The target is a bacterial putative pre-16S rRNA nuclease.

Target sequence: MSQKLERILGLDVGTKRIGVAISDPLRVFSREVGLVLRTSDESAYFEIKKICDEYGVLEIVVGVPYNDDGSVGSQAQNCIDFAKPLESFYKVSYYDERFSSQSAEELLRKEGKKYTKNKGLVDIKSACLILQDYLSSHTD

Starting minibinder: PEERFRRLLRRLERKLERYAPEASEDELDEYAADVDVETLPGMSPERRERIQEFLEREIEEGRERIRRRRQ

Predicted complex (target, then binder):
Amino acid sequence: MSQKLERILGLDVGTKRIGVAISDPLRVFSREVGLVLRTSDESAYFEIKKICDEYGVLEIVVGVPYNDDGSVGSQAQNCIDFAKPLESFYKVSYYDERFSSQSAEELLRKEGKKYTKNKGLVDIKSACLILQDYLSSHTD
Amino acid sequence: PEERFRRLLRRLERKLERYAPEASEDELDEYAADVDVETLPGMSPERRERIQEFLEREIEEGRERIRRRRQ
């Protein structure tokens, strides 16, 4: 049996926009894919499915912004609620963002990007960081 | 953070050791292009260079094996 080459998709789910990242086929690195607009959840699921079909993705990592004490606040609940229907089609893993090792805004600032004028850049970079942290801690 | 990077590089090494023997030359080139080290988040230029050098070494070893099997 040849080695299984299945990428993982990473999502940073916001109220208006969803940042999307994807792994390489060997699940070592993450990279940017883009932004999915959340004009409706149904349209967002359609766009996510298109990306998953294009790359053969069967697993999705969703970042969850728990409160500092670990409780589920409204932002965390929104992310979990959004991802719930995806569980019927994909293996969905929830990544606790309290353990994130880097800030998307800090990385964008180091890159010279003006993210206050383009909030989608933060969402995309955040998805990359979420997925990278997940790959570093969960893949074998 | 240097410890995390070493674990990342070792993970890459193990996965390529399993993949490269079974891959074609084109598949190895596609993998290297897909990684795109210049866009990796949170990487210093020195770490990107180390990853790139490692990828080039593993891919050349894979190509050499393919050439020997053709002889």
């Amino acid at each position: 049996m040849s080695q299984k080459l299945e990428r993982i998709l990473g999502l940073d789910v916001g109220t208006k926009r969803i940042g999307v990242a994807i792994s390489d086929p060997l699940r070592v690195f993450s990279r940017e894919v883009g932004l999915v607009l959340r004009t409706s959840d149904e349209s967002a699921y359609f766009e996510i499915k298109k990306i998953c079909d294009e790359y053969g993705v069967l697993e999705i990592v969703v970042g969850v912004p728990y409160n500092d004490d670990g409780s589920v606040g409204s932002q965390a609940q929104n992310c979990i609620d959004f991802a719930k229907p995806l569980e019927s089609f994909y293996k969905v893993s929830y990544y606790d963002e309290r353990f994130s090792s880097q800030s998307a805004e800090e990385l964008l600032r180091k890159e010279g990007k003006k993210y206050t004028k383009n909030k989608g850049l933060v969402d995309i970079k955040s998805a990359c960081l979420i997925l990278q942290d997940y790959l570093s801690s969960h893949t074998d | 953070p240097e410890e995390r990077f070493r674990r990342l590089l070792r993970r890459l090494e193990r996965k390529l050791e399993r993949y490269a023997p079974e891959a074609s030359e084109d598949e190895l080139d596609e993998y290297a292009a897909d990684v795109d080290v210049e866009t990796l988040p949170g990487m210093s230029p020195e770490r990107r260079e180390r990853i790139q050098e490692f990828l080039e070494r593993e891919i050349e070893e894979g190509r050499e094996r393919i050439r020997r099997r053709r002889q």

All structures and binding outcomes here are computed, not measured.

## Position 35

Does phenylalanine in place of the binder's Val35 make a poorer binder than the reference, the best design so far? Yes, a far poorer one is predicted. Val35, in helix 2, rests against the target's Phe29. The ring keeps that contact and reaches the target's Asp24, perhaps crowding a spot better suited to valine.

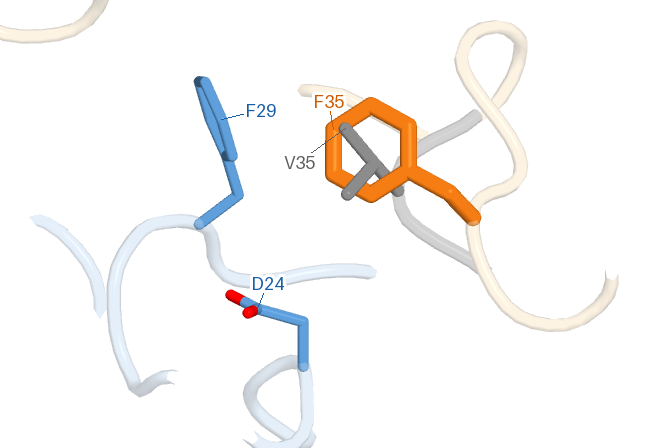
Phenylalanine in place of Val35 near the target's Asp24 and Phe29, with the old side chain gray, the new orange and the target blue. Here and below, any dashes link polar atoms that lie close in one sampled model; the text goes by what most predictions agree on, which may be fewer bonds.

## Positions 11, 18, 31 and 41

Suppose a colleague doubts a variant with glutamine in place of both Arg11 and Tyr31, tryptophan in place of Arg18 and threonine in place of Pro41. Is the doubt justified? Yes, predicted binding falls sharply, and the binder's placement becomes uncertain. Tyr31 hydrogen-bonds to the target's Asp24 and lies against its Pro25 and Leu26. Losing that ring may hurt, but no change is isolated.

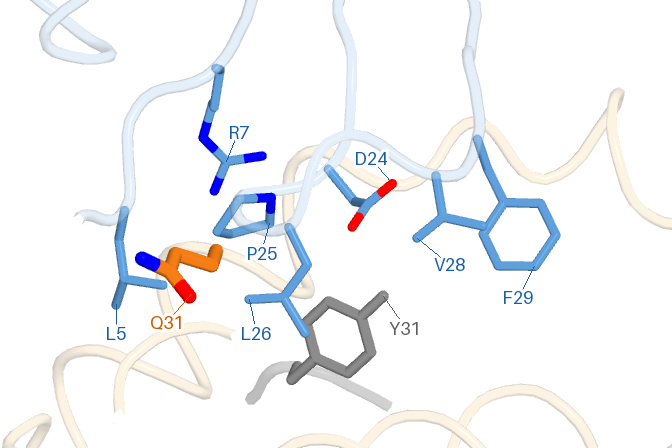
Glutamine in place of Tyr31, overlaid on the reference pose near the target's Asp24, Pro25 and Leu26.

## Position 12

Does phenylalanine in place of Leu12 strengthen, weaken or preserve binding? It preserves it, by this prediction. Both hydrophobic side chains reach from helix 1 to the target's Val28 and Phe29. Small contacts gained elsewhere bring no clear advantage, so leucine stays.

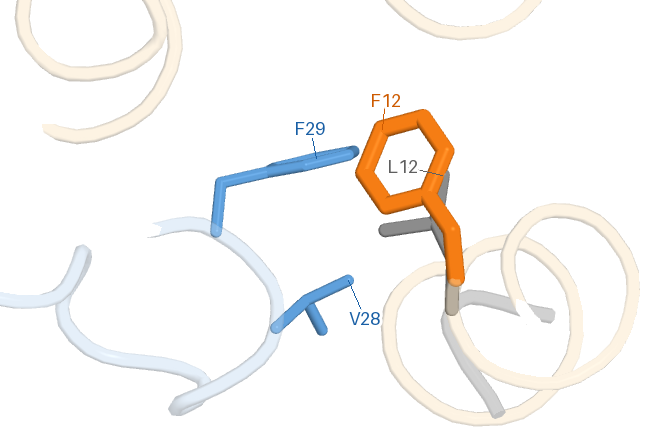
Phenylalanine in place of Leu12, beside the target's Val28 and Phe29.

## Position 18

Does asparagine in place of Arg18 make a poorer binder? No, an equivalent one is predicted. Neither residue steadily touches the target. The binder's Arg4 gains a salt bridge to the target's Asp133, while its Lys15 loses a hydrogen bond to the target's Leu26 backbone, possibly an even trade. Arginine stays.

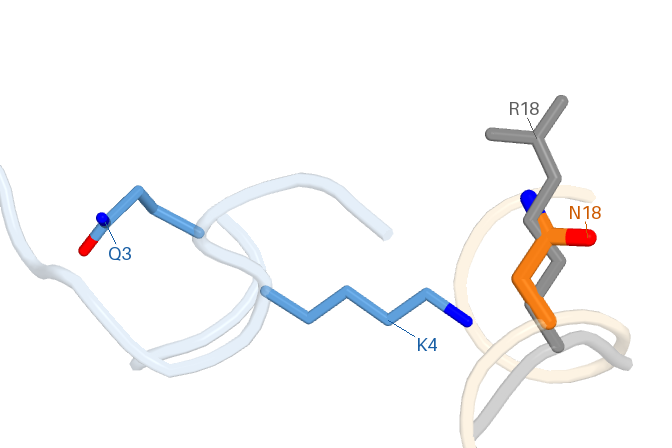
Asparagine in place of Arg18, with the target's Gln3 and Lys4.

## Positions 8, 12, 40 and 42

Is it true that tyrosine in place of Leu8, phenylalanine in place of Leu12, glutamine in place of Leu40 and leucine in place of Gly42 together weaken binding? Yes, greatly in the model, which finds no reliable pose. All three original leucines touch the target's Phe29. Phe12 is tolerated alone, so suspicion falls on the other changes or their combination.

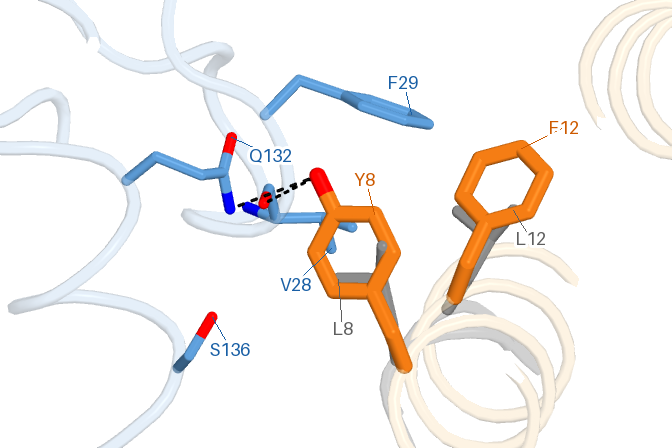
Tyrosine in place of Leu8 and phenylalanine in place of Leu12, near the target's Val28 and Phe29.

## Position 12 again

What is the best estimate for methionine in place of Leu12? Weaker predicted binding. Methionine touches the same target residues, Val28 and Phe29, so contacts alone don't explain it. Its flexible chain may fit less firmly than leucine or phenylalanine.

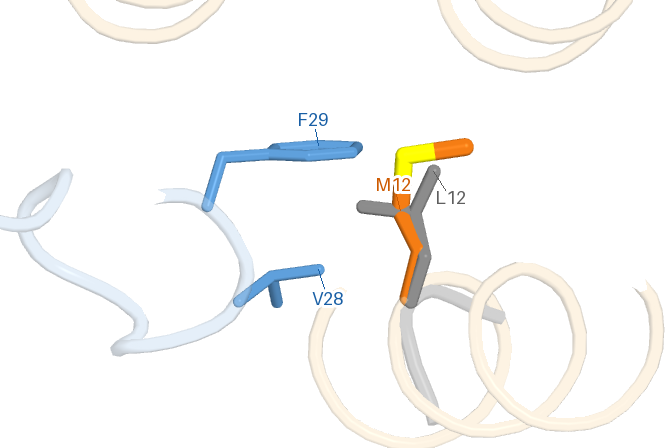
Methionine in place of Leu12, beside the target's Val28 and Phe29.

## Positions 11, 31, 40 and 42

Is a variant with lysine in place of Arg11, asparagine in place of Tyr31, glutamate in place of Leu40 and alanine in place of Gly42 a poorer binder? Yes, far poorer by prediction, with no dependable pose. It removes the Tyr31 ring and puts a charge where leucine meets the target's Phe29. Either could be costly.

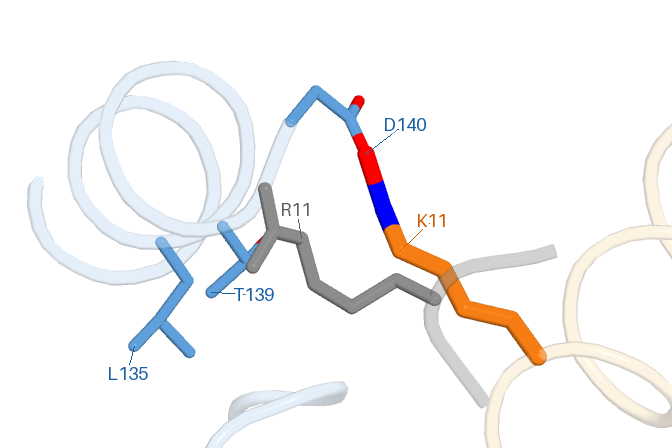
Lysine in place of Arg11, near the target's Leu135, Thr139 and Asp140.

## Positions 24, 34, 46 and 65

Would a colleague be right to expect weaker binding from threonine in place of Ser24, tyrosine in place of Asp34, aspartate in place of Glu46 and alanine in place of Arg65? Yes, the predicted loss is large and the pose unresolved. Of these positions only Asp34 steadily contacts the target, forming salt bridges with its Arg7 and Arg31. Losing that charge is a plausible cause.

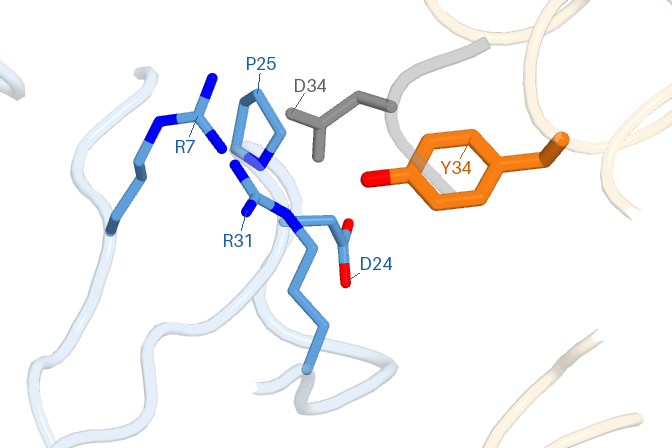
Tyrosine in place of Asp34, overlaid on the reference pose near the target's Arg7 and Arg31.

## Positions 16, 19, 34 and 35

How does binding fare with tyrosine in place of both Leu16 and Val35, histidine in place of Tyr19 and glutamate in place of Asp34? It is predicted to weaken greatly, leaving no convincing pose. Leu16 and Tyr19 both cover the target's Leu26, and position 35 again receives a bulky ring. The blame can't be divided.

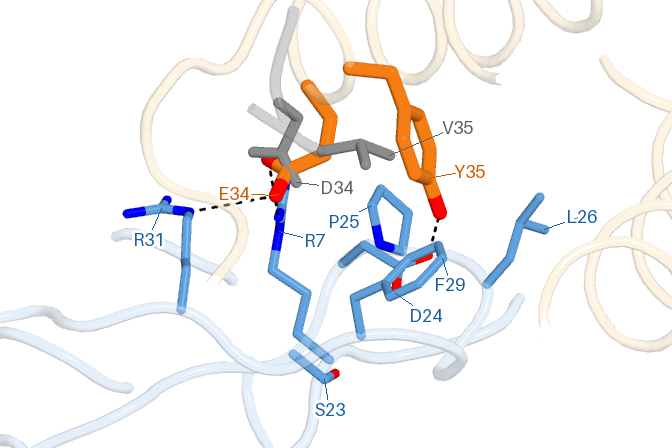
Glutamate in place of Asp34 and tyrosine in place of Val35, near the target's Arg7, Phe29 and Arg31.

## Position 54

Does valine in place of Phe54 make a poorer binder? No, a better one is predicted, and it becomes the reference. Neither side chain at this helix 3 position steadily touches the target, so contacts don't explain the gain. The binder's own helices may settle differently.

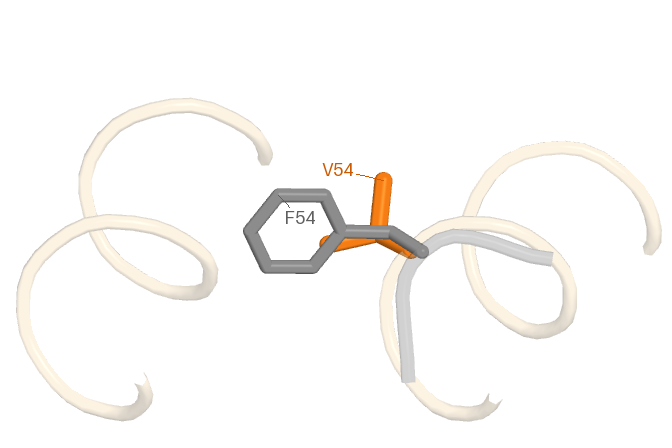
Valine in place of Phe54, with no target residue close enough to draw.

## Position 34

Is it true that glutamate in place of Asp34 weakens binding? Yes, according to the prediction. The salt bridges to the target's Arg7 and Arg31 survive, and the longer chain also presses against its Arg7 and Pro25. Length seems to matter as well as charge.

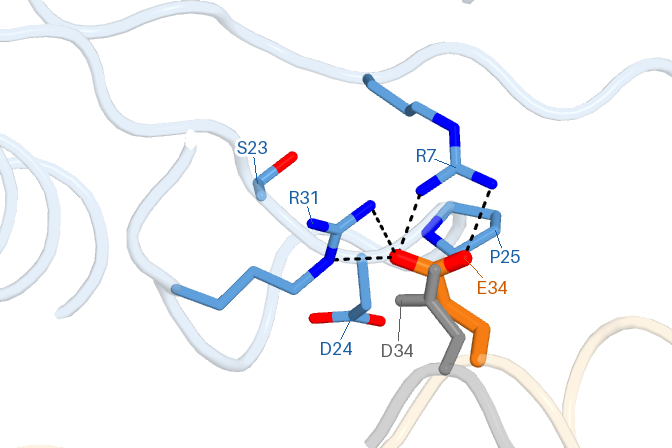
Glutamate in place of Asp34, near the target's Arg7, Pro25 and Arg31.

## Position 8

Does tyrosine in place of Leu8 strengthen, weaken or preserve binding? It weakens it greatly, by this estimate. Tyrosine still touches the target's Val28 and Phe29 and even hydrogen-bonds to the Val28 backbone. That bond may not repay the cost of fitting a larger, more polar group into this hydrophobic patch.

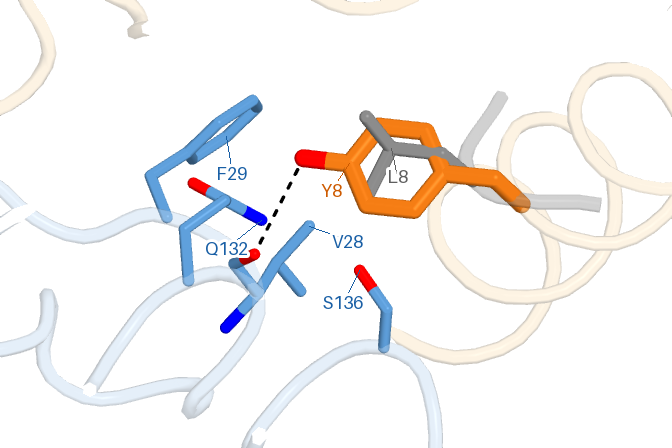
Tyrosine in place of Leu8, beside the target's Val28 and Phe29.

## Positions 4, 15, 34 and 40

Do proline in place of both Arg4 and Lys15, tyrosine in place of Asp34 and isoleucine in place of Leu40 make a poorer binder? Yes, a far poorer one is predicted, with no trustworthy pose. Prolines may disrupt helix 1, and the variant gives up both Lys15's hydrogen bond to the target's Leu26 backbone and Asp34's charge.

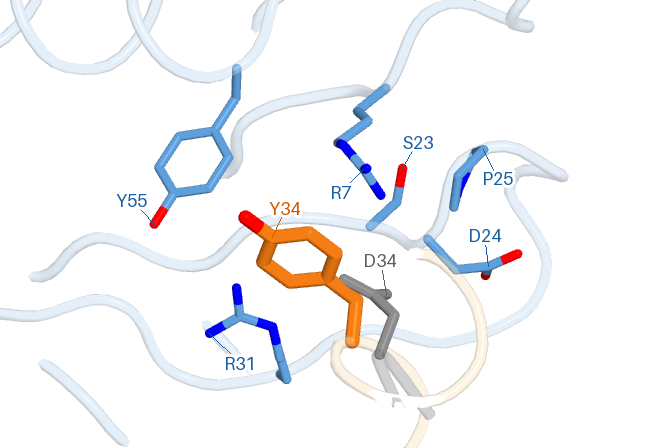
Tyrosine in place of Asp34, near the target's Arg7 and Arg31.

## Position 40

Should we believe a colleague who expects glutamine in place of Leu40 to weaken binding? The prediction agrees. This loop residue trades contact with the target's Phe29 for a hydrogen bond to its Ser30 backbone. Hydrophobic packing appears to be worth more here.

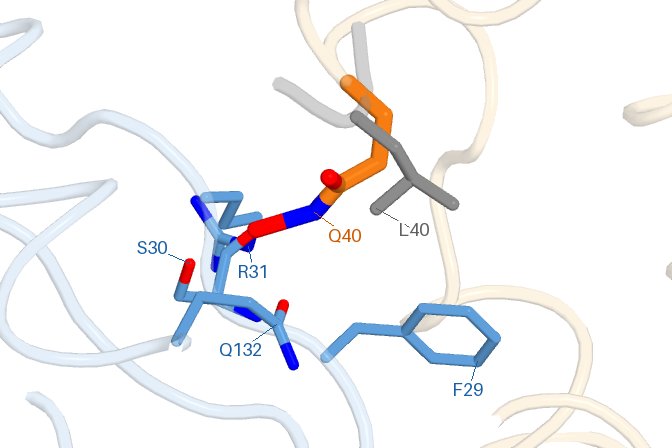
Glutamine in place of Leu40, near the target's Phe29 and Ser30.

## Position 42

What does leucine in place of Gly42 do to binding? It strengthens it, by this estimate, and joins the reference. Glycine only grazes the target, whereas leucine reaches from the loop to a target helix at Cys128, Leu129 and Gln132, probably burying more nonpolar surface. The binder's Asp36 and Pro41 also gain contact with the target's Arg31. The earlier combination containing Leu42 hid this benefit.

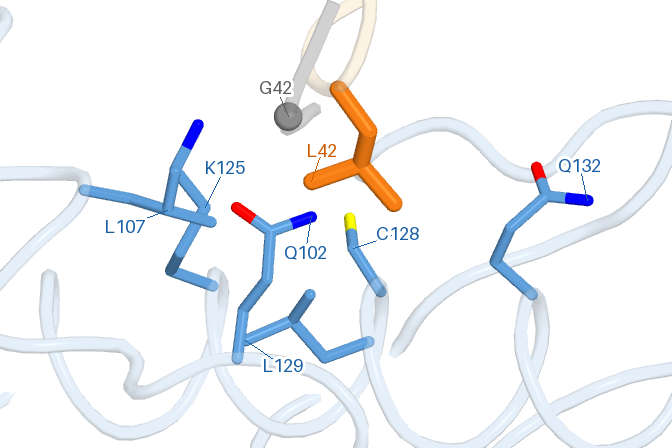
Leucine in place of Gly42, near the target's Cys128, Leu129 and Gln132.

## Positions 11, 39, 51 and 56

Is a variant with lysine in place of both Arg11 and Thr39, threonine in place of Ile51 and aspartate in place of Glu56 a poorer binder? No, it is predicted to be better, and all four changes carry forward. Lys11 keeps arginine's hydrogen bond to the target's Arg27 backbone and adds bonds to the backbones of its Leu135 and His138. Thr51 still touches the target's Phe29, position 39 loses its bond to the target's Arg31, and Asp56 makes no steady contact. Lys11 is a tempting explanation, but it is never tested alone.

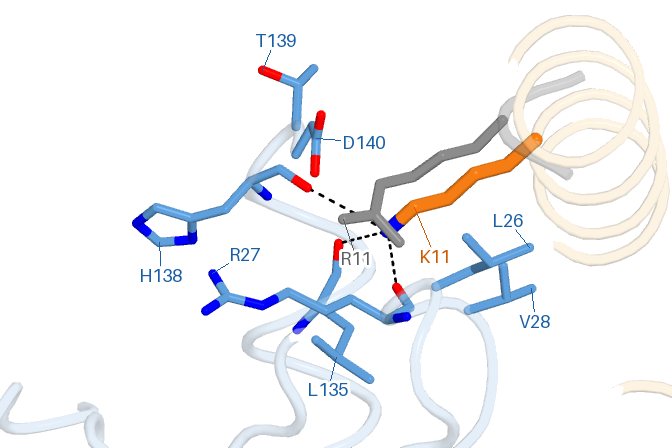
Lysine in place of Arg11, near the target's Arg27, Leu135 and His138.

## Position 22

Is it true that threonine in place of Glu22 weakens binding? No, predicted binding is comparable. Glutamate hydrogen-bonds to the backbone of the target's Gln3, and threonine also bonds to that residue and rests against it. Either polar group seems adequate, and Glu22 stays.

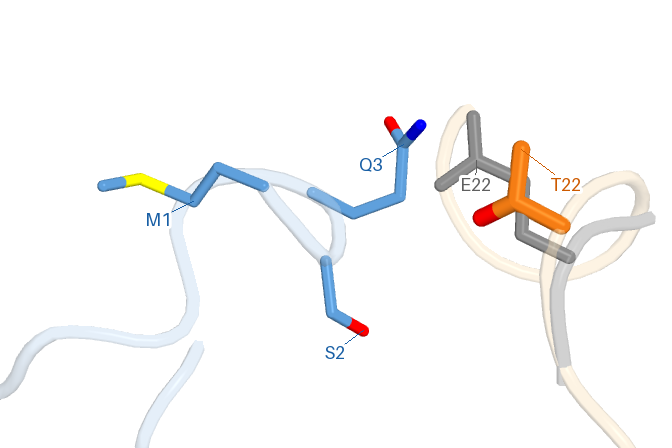
Threonine in place of Glu22, beside the target's Gln3.

## Position 43

Does glutamine in place of Met43 strengthen, weaken or preserve binding? It preserves it, by this estimate. Methionine's contact with the target's Phe29 nearly vanishes, while the binder's Pro41 gains one with the target's Ser30. This loop position seems less demanding than position 40. Methionine stays.

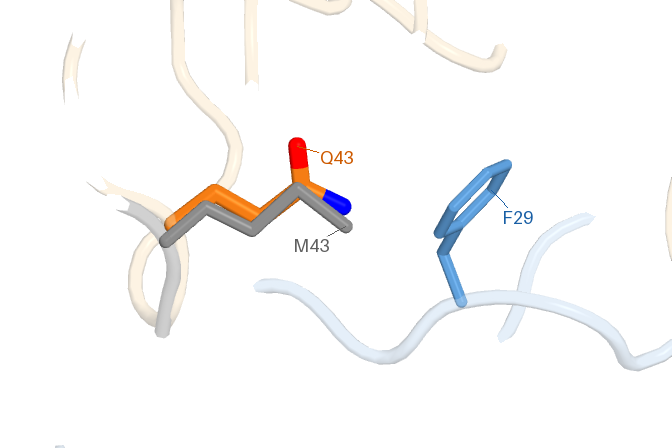
Glutamine in place of Met43, near the target's Phe29.

## What the target favors

The best design carries Lys11, Lys39, Leu42, Thr51, Val54 and Asp56. It is predicted to bind far better than the start, with a confidently modelled interface.

Final sequence: PEERFRRLLRKLERKLERYAPEASEDELDEYAADVDVEKLPLMSPERRERTQEVLDREIEEGRERIRRRRQ

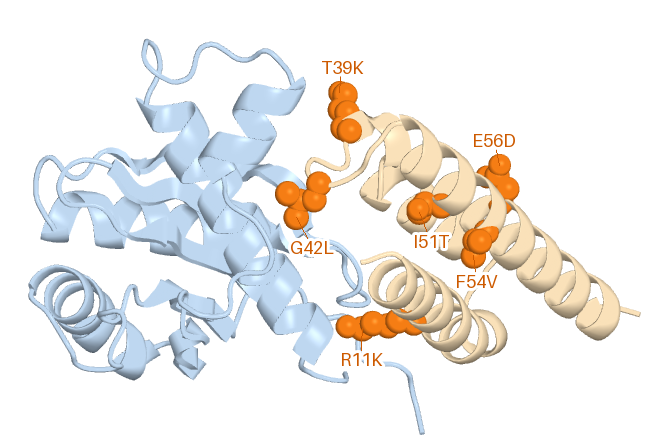
The final complex, with the target pale blue, the binder pale orange and the changed side chains as orange spheres.

The predictions favor a close hydrophobic fit around the target's Leu26, Val28 and Phe29. On the binder, that means leucine at 8 and 40, leucine or phenylalanine at 12, and compact valine at 35. Leu16, Tyr19 and Tyr31 cover the target's Leu26, though none is tested alone. Leucine at 42 extends the interface to the target's Cys128 and Leu129, and valine at 54 seems to help indirectly.

Around this core, the predictions favor short, acidic Asp34 facing the target's Arg7 and Arg31, and the best design uses Lys11 and Lys15 to bond to the target's backbone. Binder positions 18, 22 and 43 tolerate the polar replacements tried. The models argue against aromatic rings at 8 and 35, methionine at 12, a longer acid at 34, and trading Leu40's packing for a hydrogen bond.